Interviewer: What kind of surface does this 65-residue minibinder cover on its target, mitochondrial adrenodoxin-like protein 1?

The target sequence is MARAALQRGKVHFITSEGEKIDVKATEGDTMLDLAQRYDIDLECACEGSLACSTCHVICEPDYYDKMEEPSDEENDMLDLAFGLTETSRLGCQIEMSEELDGLTVRIPSATRNLRVDGSKPTHH

The starting binder is PSERERALLRLVYGGPELYSSPRALRMLRRARRLRAKNGGRFDLSDPHVVRFAEQARRFLRRLAQ

Predicted structure:
Amino acid sequence: MARAALQRGKVHFITSEGEKIDVKATEGDTMLDLAQRYDIDLECACEGSLACSTCHVICEPDYYDKMEEPSDEENDMLDLAFGLTETSRLGCQIEMSEELDGLTVRIPSATRNLRVDGSKPTHH
Amino acid sequence: PSERERALLRLVYGGPELYSSPRALRMLRRARRLRAKNGGRFDLSDPHVVRFAEQARRFLRRLAQ
């Protein structure tokens, strides 16, 4: 019921090349889910398991402040990301909600996916 | 002031060790924004502010051991 009654929110991705891609999101979609659904080039070497920081995105401050506080685990992993800002998050951890309608996330222009954060498990 | 408010104030007015980590800077900037939005005071009736304060308390505890 809630899912059927929920209007889709808008999310705007700014790709590493600067392209703006507008997508529709349902409550609970992560930014990683949306990127995969809309074929947006957002890396996530650990597939959302908090074992990497490759899904690093940069959020607008006013929306960042509406988000749930990142967990200790997210913050520890995020601190290893290249190009950190004061409003950086891991895209696999940002869940869409009505409060976040209109959210813009920017994909950093460079990531260090070959330097998996804290370990080298990426070639399963 | 409450333990939650003290933790937030410690973030805002903390010493050099707090500015040595990227997480500390993110928490500091968020604390400053949240206070500015509420007339210079933390709104401890707001669940987002309360949850953030608890995370700040845990972070500060980790730094102190």

Designer: It covers an acidic patch of helices and loops. The binder's second helix lays a row of arginines against target Asp65, Asp72, Asp79 and Glu86, while its third helix reaches Glu69 and Asp76. All the structures and outcomes here are computed predictions, with no experiment behind them.

Interviewer: What does R29A do to the starting binder?

Designer: Predicted binding is greatly improved, and this mutant becomes the current lead. Arg29, in the binder's second helix, forms a salt bridge with target Glu86. Alanine gives that up but still touches Glu86. These contacts alone don't explain the gain.

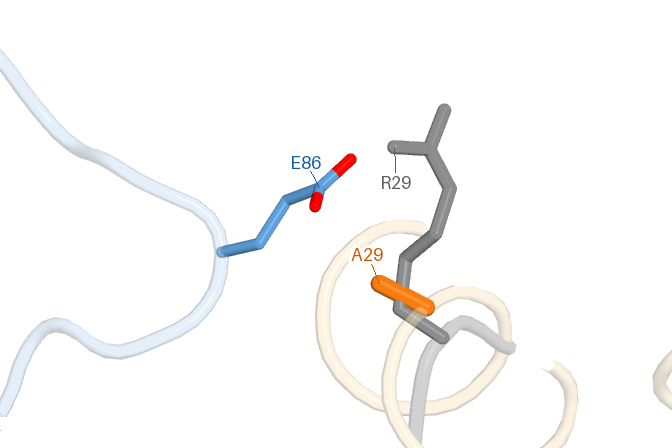
R29A beside target Glu86, with the old side chain gray, the new one orange and the target's residues blue. These views use one predicted model apiece and draw its polar contacts as dashes; only those that persist from model to model count as bonds in the text.

Interviewer: How about R26N with H48K?

Designer: The pair scores far below the current lead. Binder Arg26, in the second helix, pairs with target Asp79, hydrogen-bonds to Asn75 and rests against Leu78 and Glu86. His48, in the third helix, contacts target Lys66 and Glu99. The mutant has no reliable placement, and either edit could be responsible.

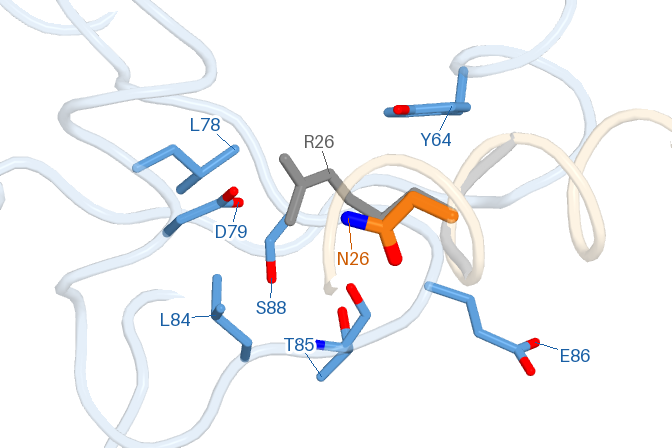
R26N overlaid on the current lead's pose, near target Leu78, Asp79 and Glu86.

Interviewer: And F52K?

Designer: Predicted binding is sharply reduced. Phe52, in the binder's third helix, only grazes target Glu69. Lysine offers a complementary charge, yet no dependable pose emerges. Phenylalanine may support the binder's own packing, though the contacts don't establish that.

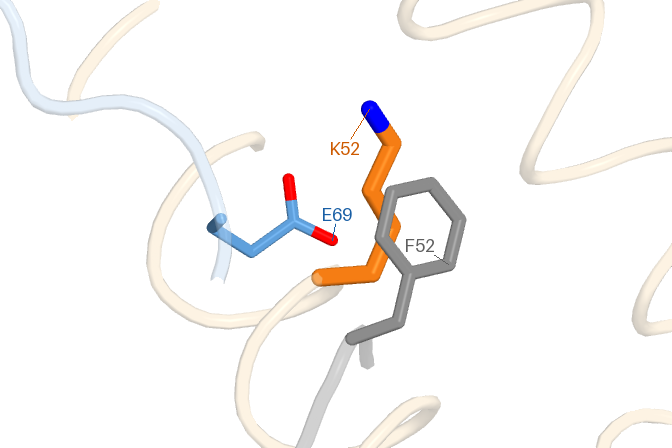
F52K next to target Glu69.

Interviewer: What happens with R33F and F52Y together?

Designer: This mutant scores far below the current lead. Binder Arg33, in the second helix, lies against target Pro61 and bridges to Asp65 and Glu86. Phenylalanine cannot pair with those acids, but the new pose is uncertain, and the added hydroxyl at binder position 52 may also matter.

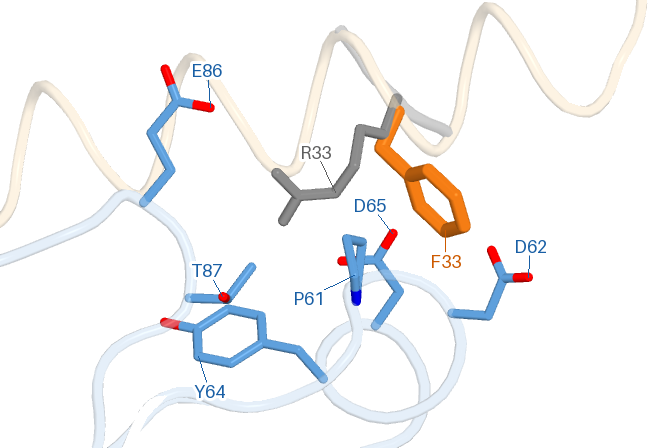
R33F overlaid on the current lead's pose, near target Pro61, Asp65 and Glu86.

Interviewer: What about R26L alone?

Designer: It greatly reduces predicted binding, leaving no trustworthy pose. Leucine might suit target Leu78, but it cannot replace arginine's bonds to Asn75 and Asp79. That suggests the site needs polar reach as well as packing.

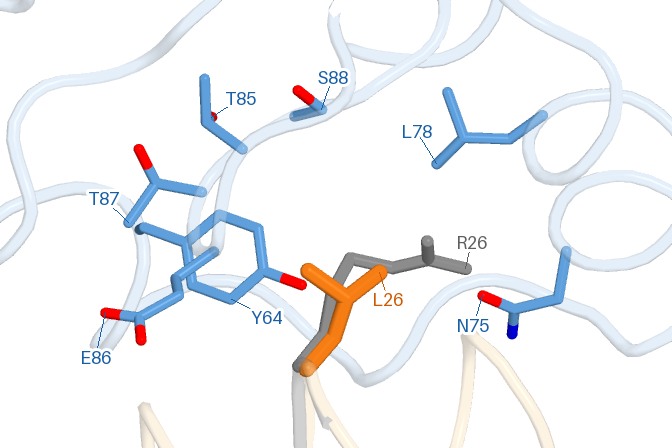
R26L overlaid on the current lead's pose, near target Asn75, Leu78 and Glu86.

Interviewer: And R26Q combined with Q55K?

Designer: That scores far below the current lead, again without a clear placement. Glutamine at binder position 26 can hydrogen-bond but has no charge for target Asp79. Third-helix Gln55, which bonds to the backbone of target Glu69, changes too, so the effects can't be separated.

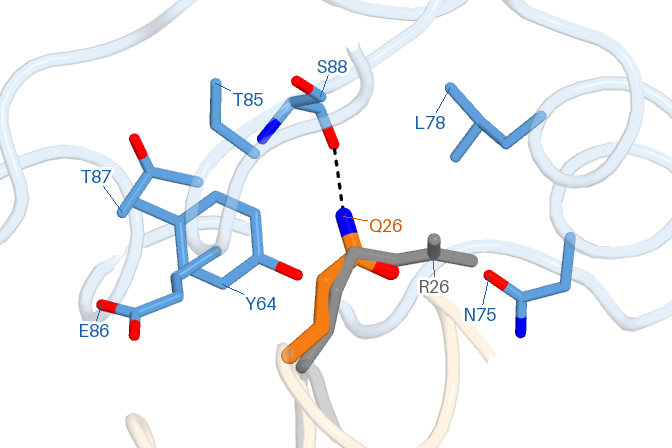
R26Q among target Asn75, Leu78 and Glu86.

Interviewer: How does Q55S fare?

Designer: Predicted binding is improved, so Q55S joins R29A in the current lead. Serine stays against target Glu69 without glutamine's hydrogen bond to its backbone. A shorter side chain may simply fit more comfortably there.

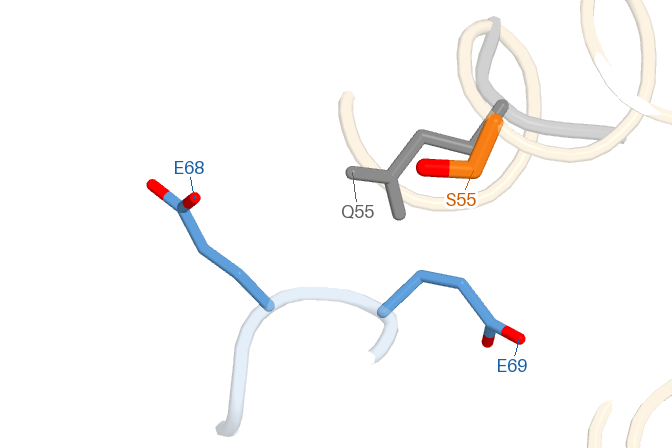
Q55S beside target Glu68 and Glu69.

Interviewer: What does R23N do?

Designer: It scores far below the current lead. Arg23, in the binder's second helix, forms salt bridges with target Glu69 and Asp72. Asparagine hydrogen-bonds to target Asn75 and keeps a backbone bond to Asp79, but both bridges go, which probably drives the drop. Binder Met27 also loses target Glu69, and binder Arg33 its bridge to Glu86.

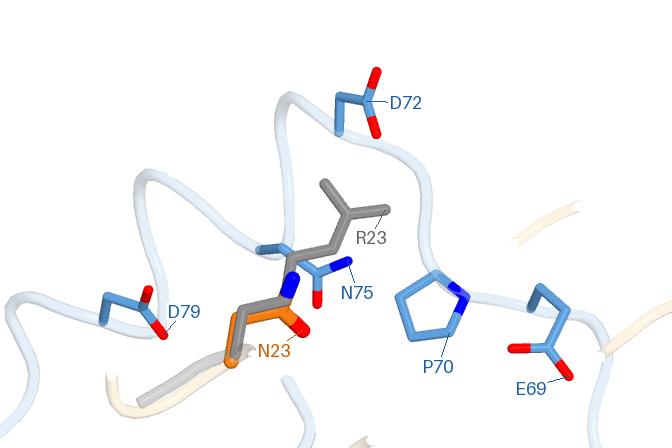
R23N with target Glu69, Asp72, Asn75 and Asp79.

Interviewer: And P22K with H48W?

Designer: Predicted binding is strongly reduced. In the binder's second helix, Lys22 keeps proline's contacts with target Asp79 and Leu84 and adds a bond to the Asp79 backbone. Binder Trp48 trades target Lys66 and Glu99 for a hydrogen bond to Glu69. Binder Arg23, Ser55 and Arg62 also lose contacts, and neither edit can be singled out.

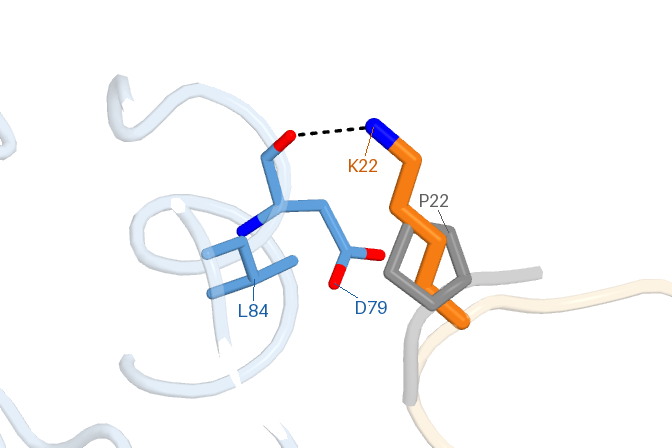
P22K beside target Asp79 and Leu84.

Interviewer: What about F52H with R62K?

Designer: This mutant scores above the current lead and replaces it, carrying both edits forward. Binder His52 sits against target Glu69 and hydrogen-bonds to it, which phenylalanine cannot do. Third-helix Lys62 gives up arginine's bridges to target Asp72 and Asp76, only brushing Asp72. Binder Arg51 gains contacts with target Met67 and Glu68, while binder Met27, Arg30 and Arg33 lose some. The credit belongs to the pair.

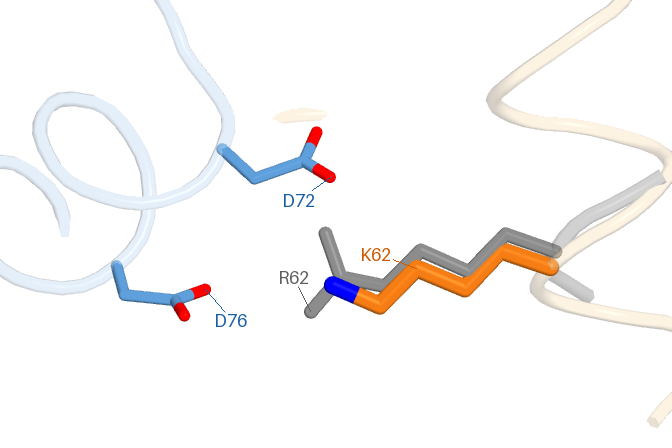
R62K near target Asp72 and Asp76.

Interviewer: From there, what does H52R do?

Designer: Predicted binding is greatly reduced. Arginine replaces histidine's hydrogen bond and packing at target Glu69 with a salt bridge. Binder Arg30 gains bonds, but binder Arg51 releases the backbone of target Lys66 and Met67. Together with F52K, this suggests a long, positive side chain fits poorly here.

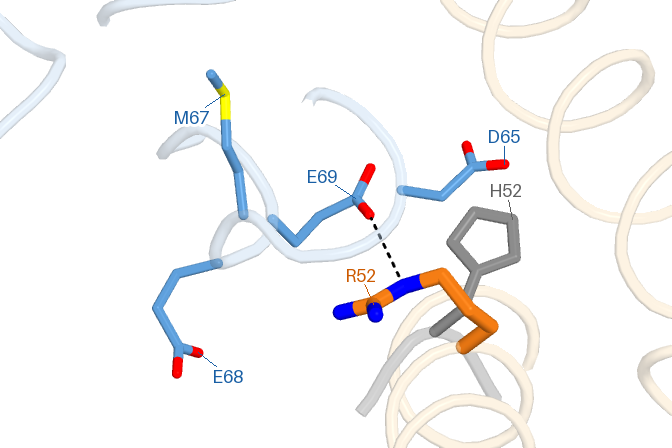
H52R with target Met67, Glu68 and Glu69.

Interviewer: And the reversal, A29R?

Designer: It scores below the current lead. The bridge to target Glu86 returns, while binder Arg23 loses its backbone bond to target Asp79. Both comparisons favor alanine, perhaps because its small size lets the helix settle better.

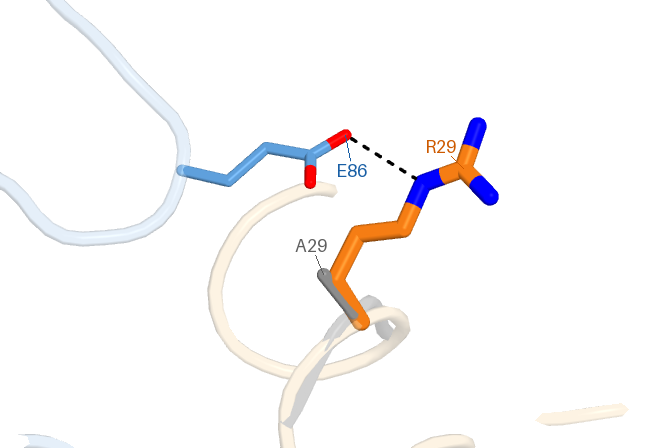
A29R beside target Glu86.

Interviewer: How does R33N compare?

Designer: It scores far below the current lead, with no convincing pose. Binder Arg33 now rests on target Pro61 and Asp65 and pairs with the latter. Asparagine, short and neutral, presumably cannot stand in for it.

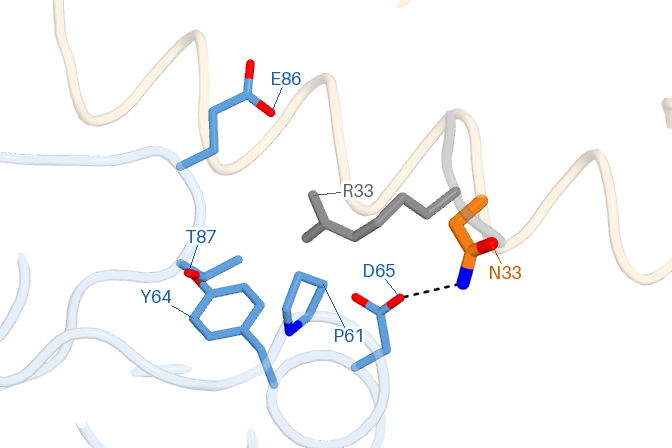
R33N near target Pro61, Tyr64 and Asp65.

Interviewer: What about P22S?

Designer: Predicted binding is reduced. Serine hydrogen-bonds to target Asp79 but loses proline's packing against Asp79 and Leu84, and binder Arg23 loses its backbone bond. The rigid ring may both fill this spot and position its neighbor.

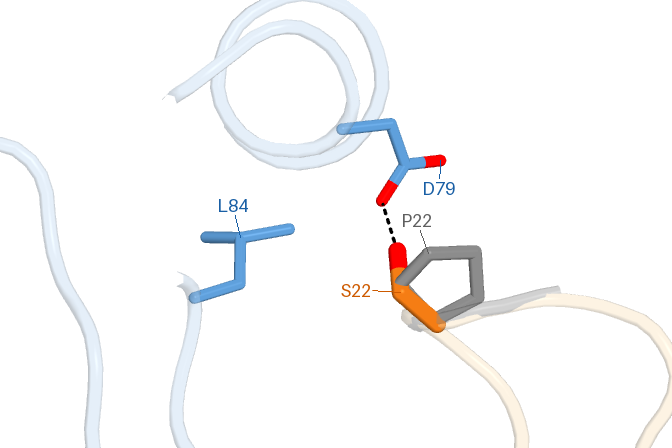
P22S beside target Asp79 and Leu84.

Interviewer: And R26K with H48R?

Designer: Together they score far below the current lead. Binder Lys26 still touches target Glu86 and reaches the Ser88 backbone, but leaves Asn75, Leu78 and Asp79. Binder Arg48 turns the hydrogen bond to target Glu99 into a salt bridge, and binder Arg23 and Arg51 shift their contacts. Charge alone seems insufficient at position 26, though the second edit clouds that inference.

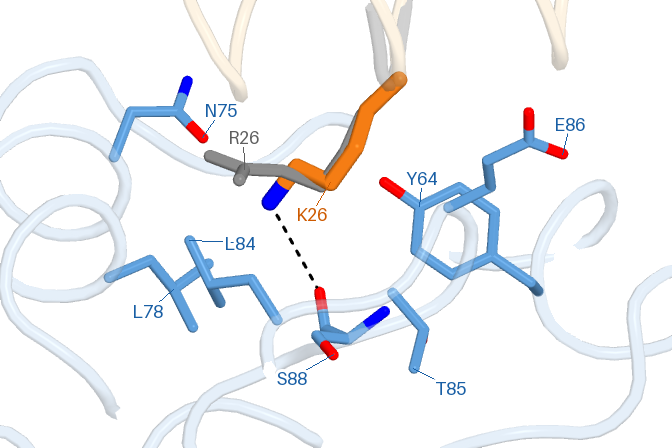
R26K among target Asn75, Leu78, Glu86 and Ser88.

Interviewer: What does R33A give?

Designer: Predicted binding is heavily reduced, and the binder's placement becomes uncertain. Alanine cannot form the bridge to target Asp65 and offers little to pack against Pro61. As with asparagine, lost length and charge are the likely causes.

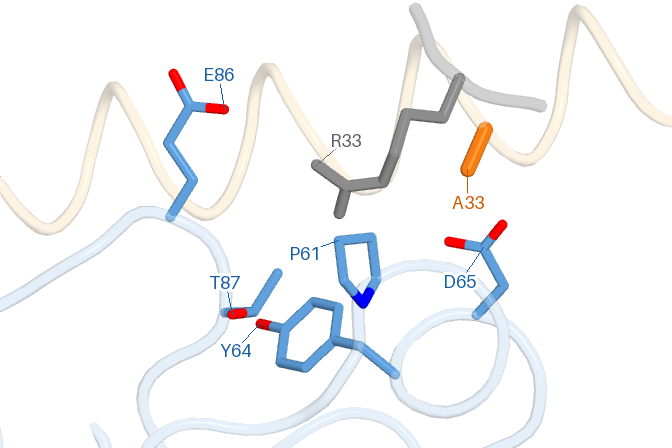
R33A near target Pro61, Tyr64 and Asp65.

Interviewer: How about L34H?

Designer: Predicted binding is essentially unchanged, so the current lead stays. Leu34, in the binder's second helix, hardly reaches target Asp65, whereas histidine lies against it. Binder Lys37 gains a bridge to that aspartate, but binder Arg51 loses contacts with target Lys66, Met67 and Glu68. These changes may cancel.

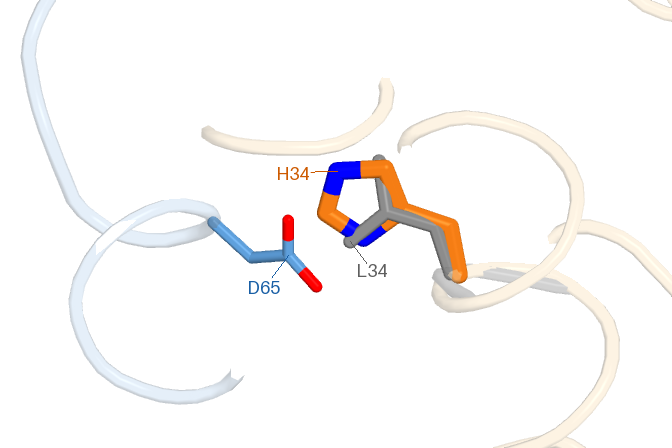
L34H next to target Asp65.

Interviewer: And L34N?

Designer: It scores below the current lead. Like leucine, asparagine only skims target Asp65. Binder Arg30 and Lys37 gain bridges to it, and Arg51 loses the same contacts as with histidine, so contacts don't explain the drop. Asparagine's weaker preference for helices might.

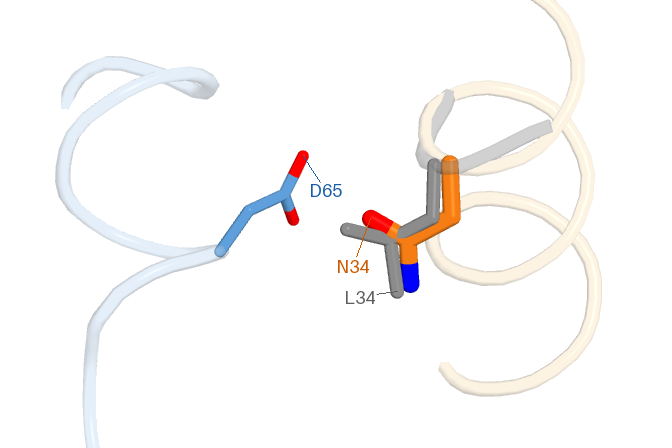
L34N next to target Asp65.

Interviewer: Which design ranks highest overall?

Designer: The one carrying R29A, F52H, Q55S and R62K, which scores far above the start and has a confidently predicted interface.

Its sequence is PSERERALLRLVYGGPELYSSPRALRMLARARRLRAKNGGRFDLSDPHVVRHAESARRFLRKLAQ

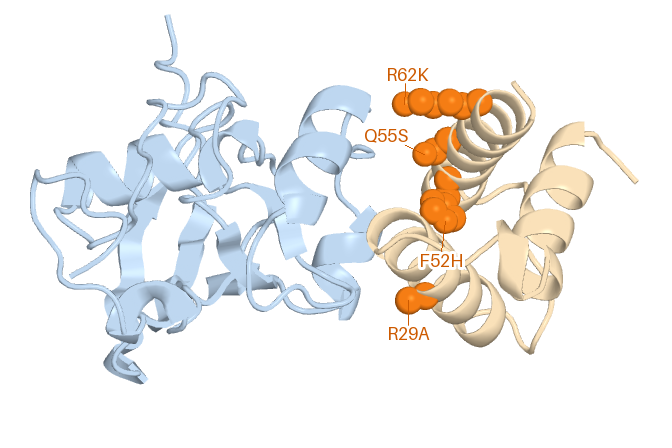
The whole complex, with the target pale blue, the binder pale orange and the side chains that differ from the start as orange spheres.

Interviewer: So what does this target want from a binder?

Designer: The predictions favor precisely placed arginines on the second helix: Arg23 for target Asp72, Arg26 for Asn75 and Asp79, and Arg33 for Asp65. Binder Arg30 and Arg51 also hold the target backbone around Met67, although no edit probes them. Proline is preferred at binder position 22 and alanine at 29, while 34 accepts leucine or histidine.

On the third helix, they favor compact polar groups facing target Glu69: Ser55, and His52 in company with Lys62. Binder His48 bonds to target Glu99, but its own contribution is never isolated.

They disfavor replacing binder Arg23, Arg26 or Arg33, putting asparagine at 34, or putting lysine or arginine at 52. Even on this acidic surface, an extra salt bridge can come with reduced predicted binding.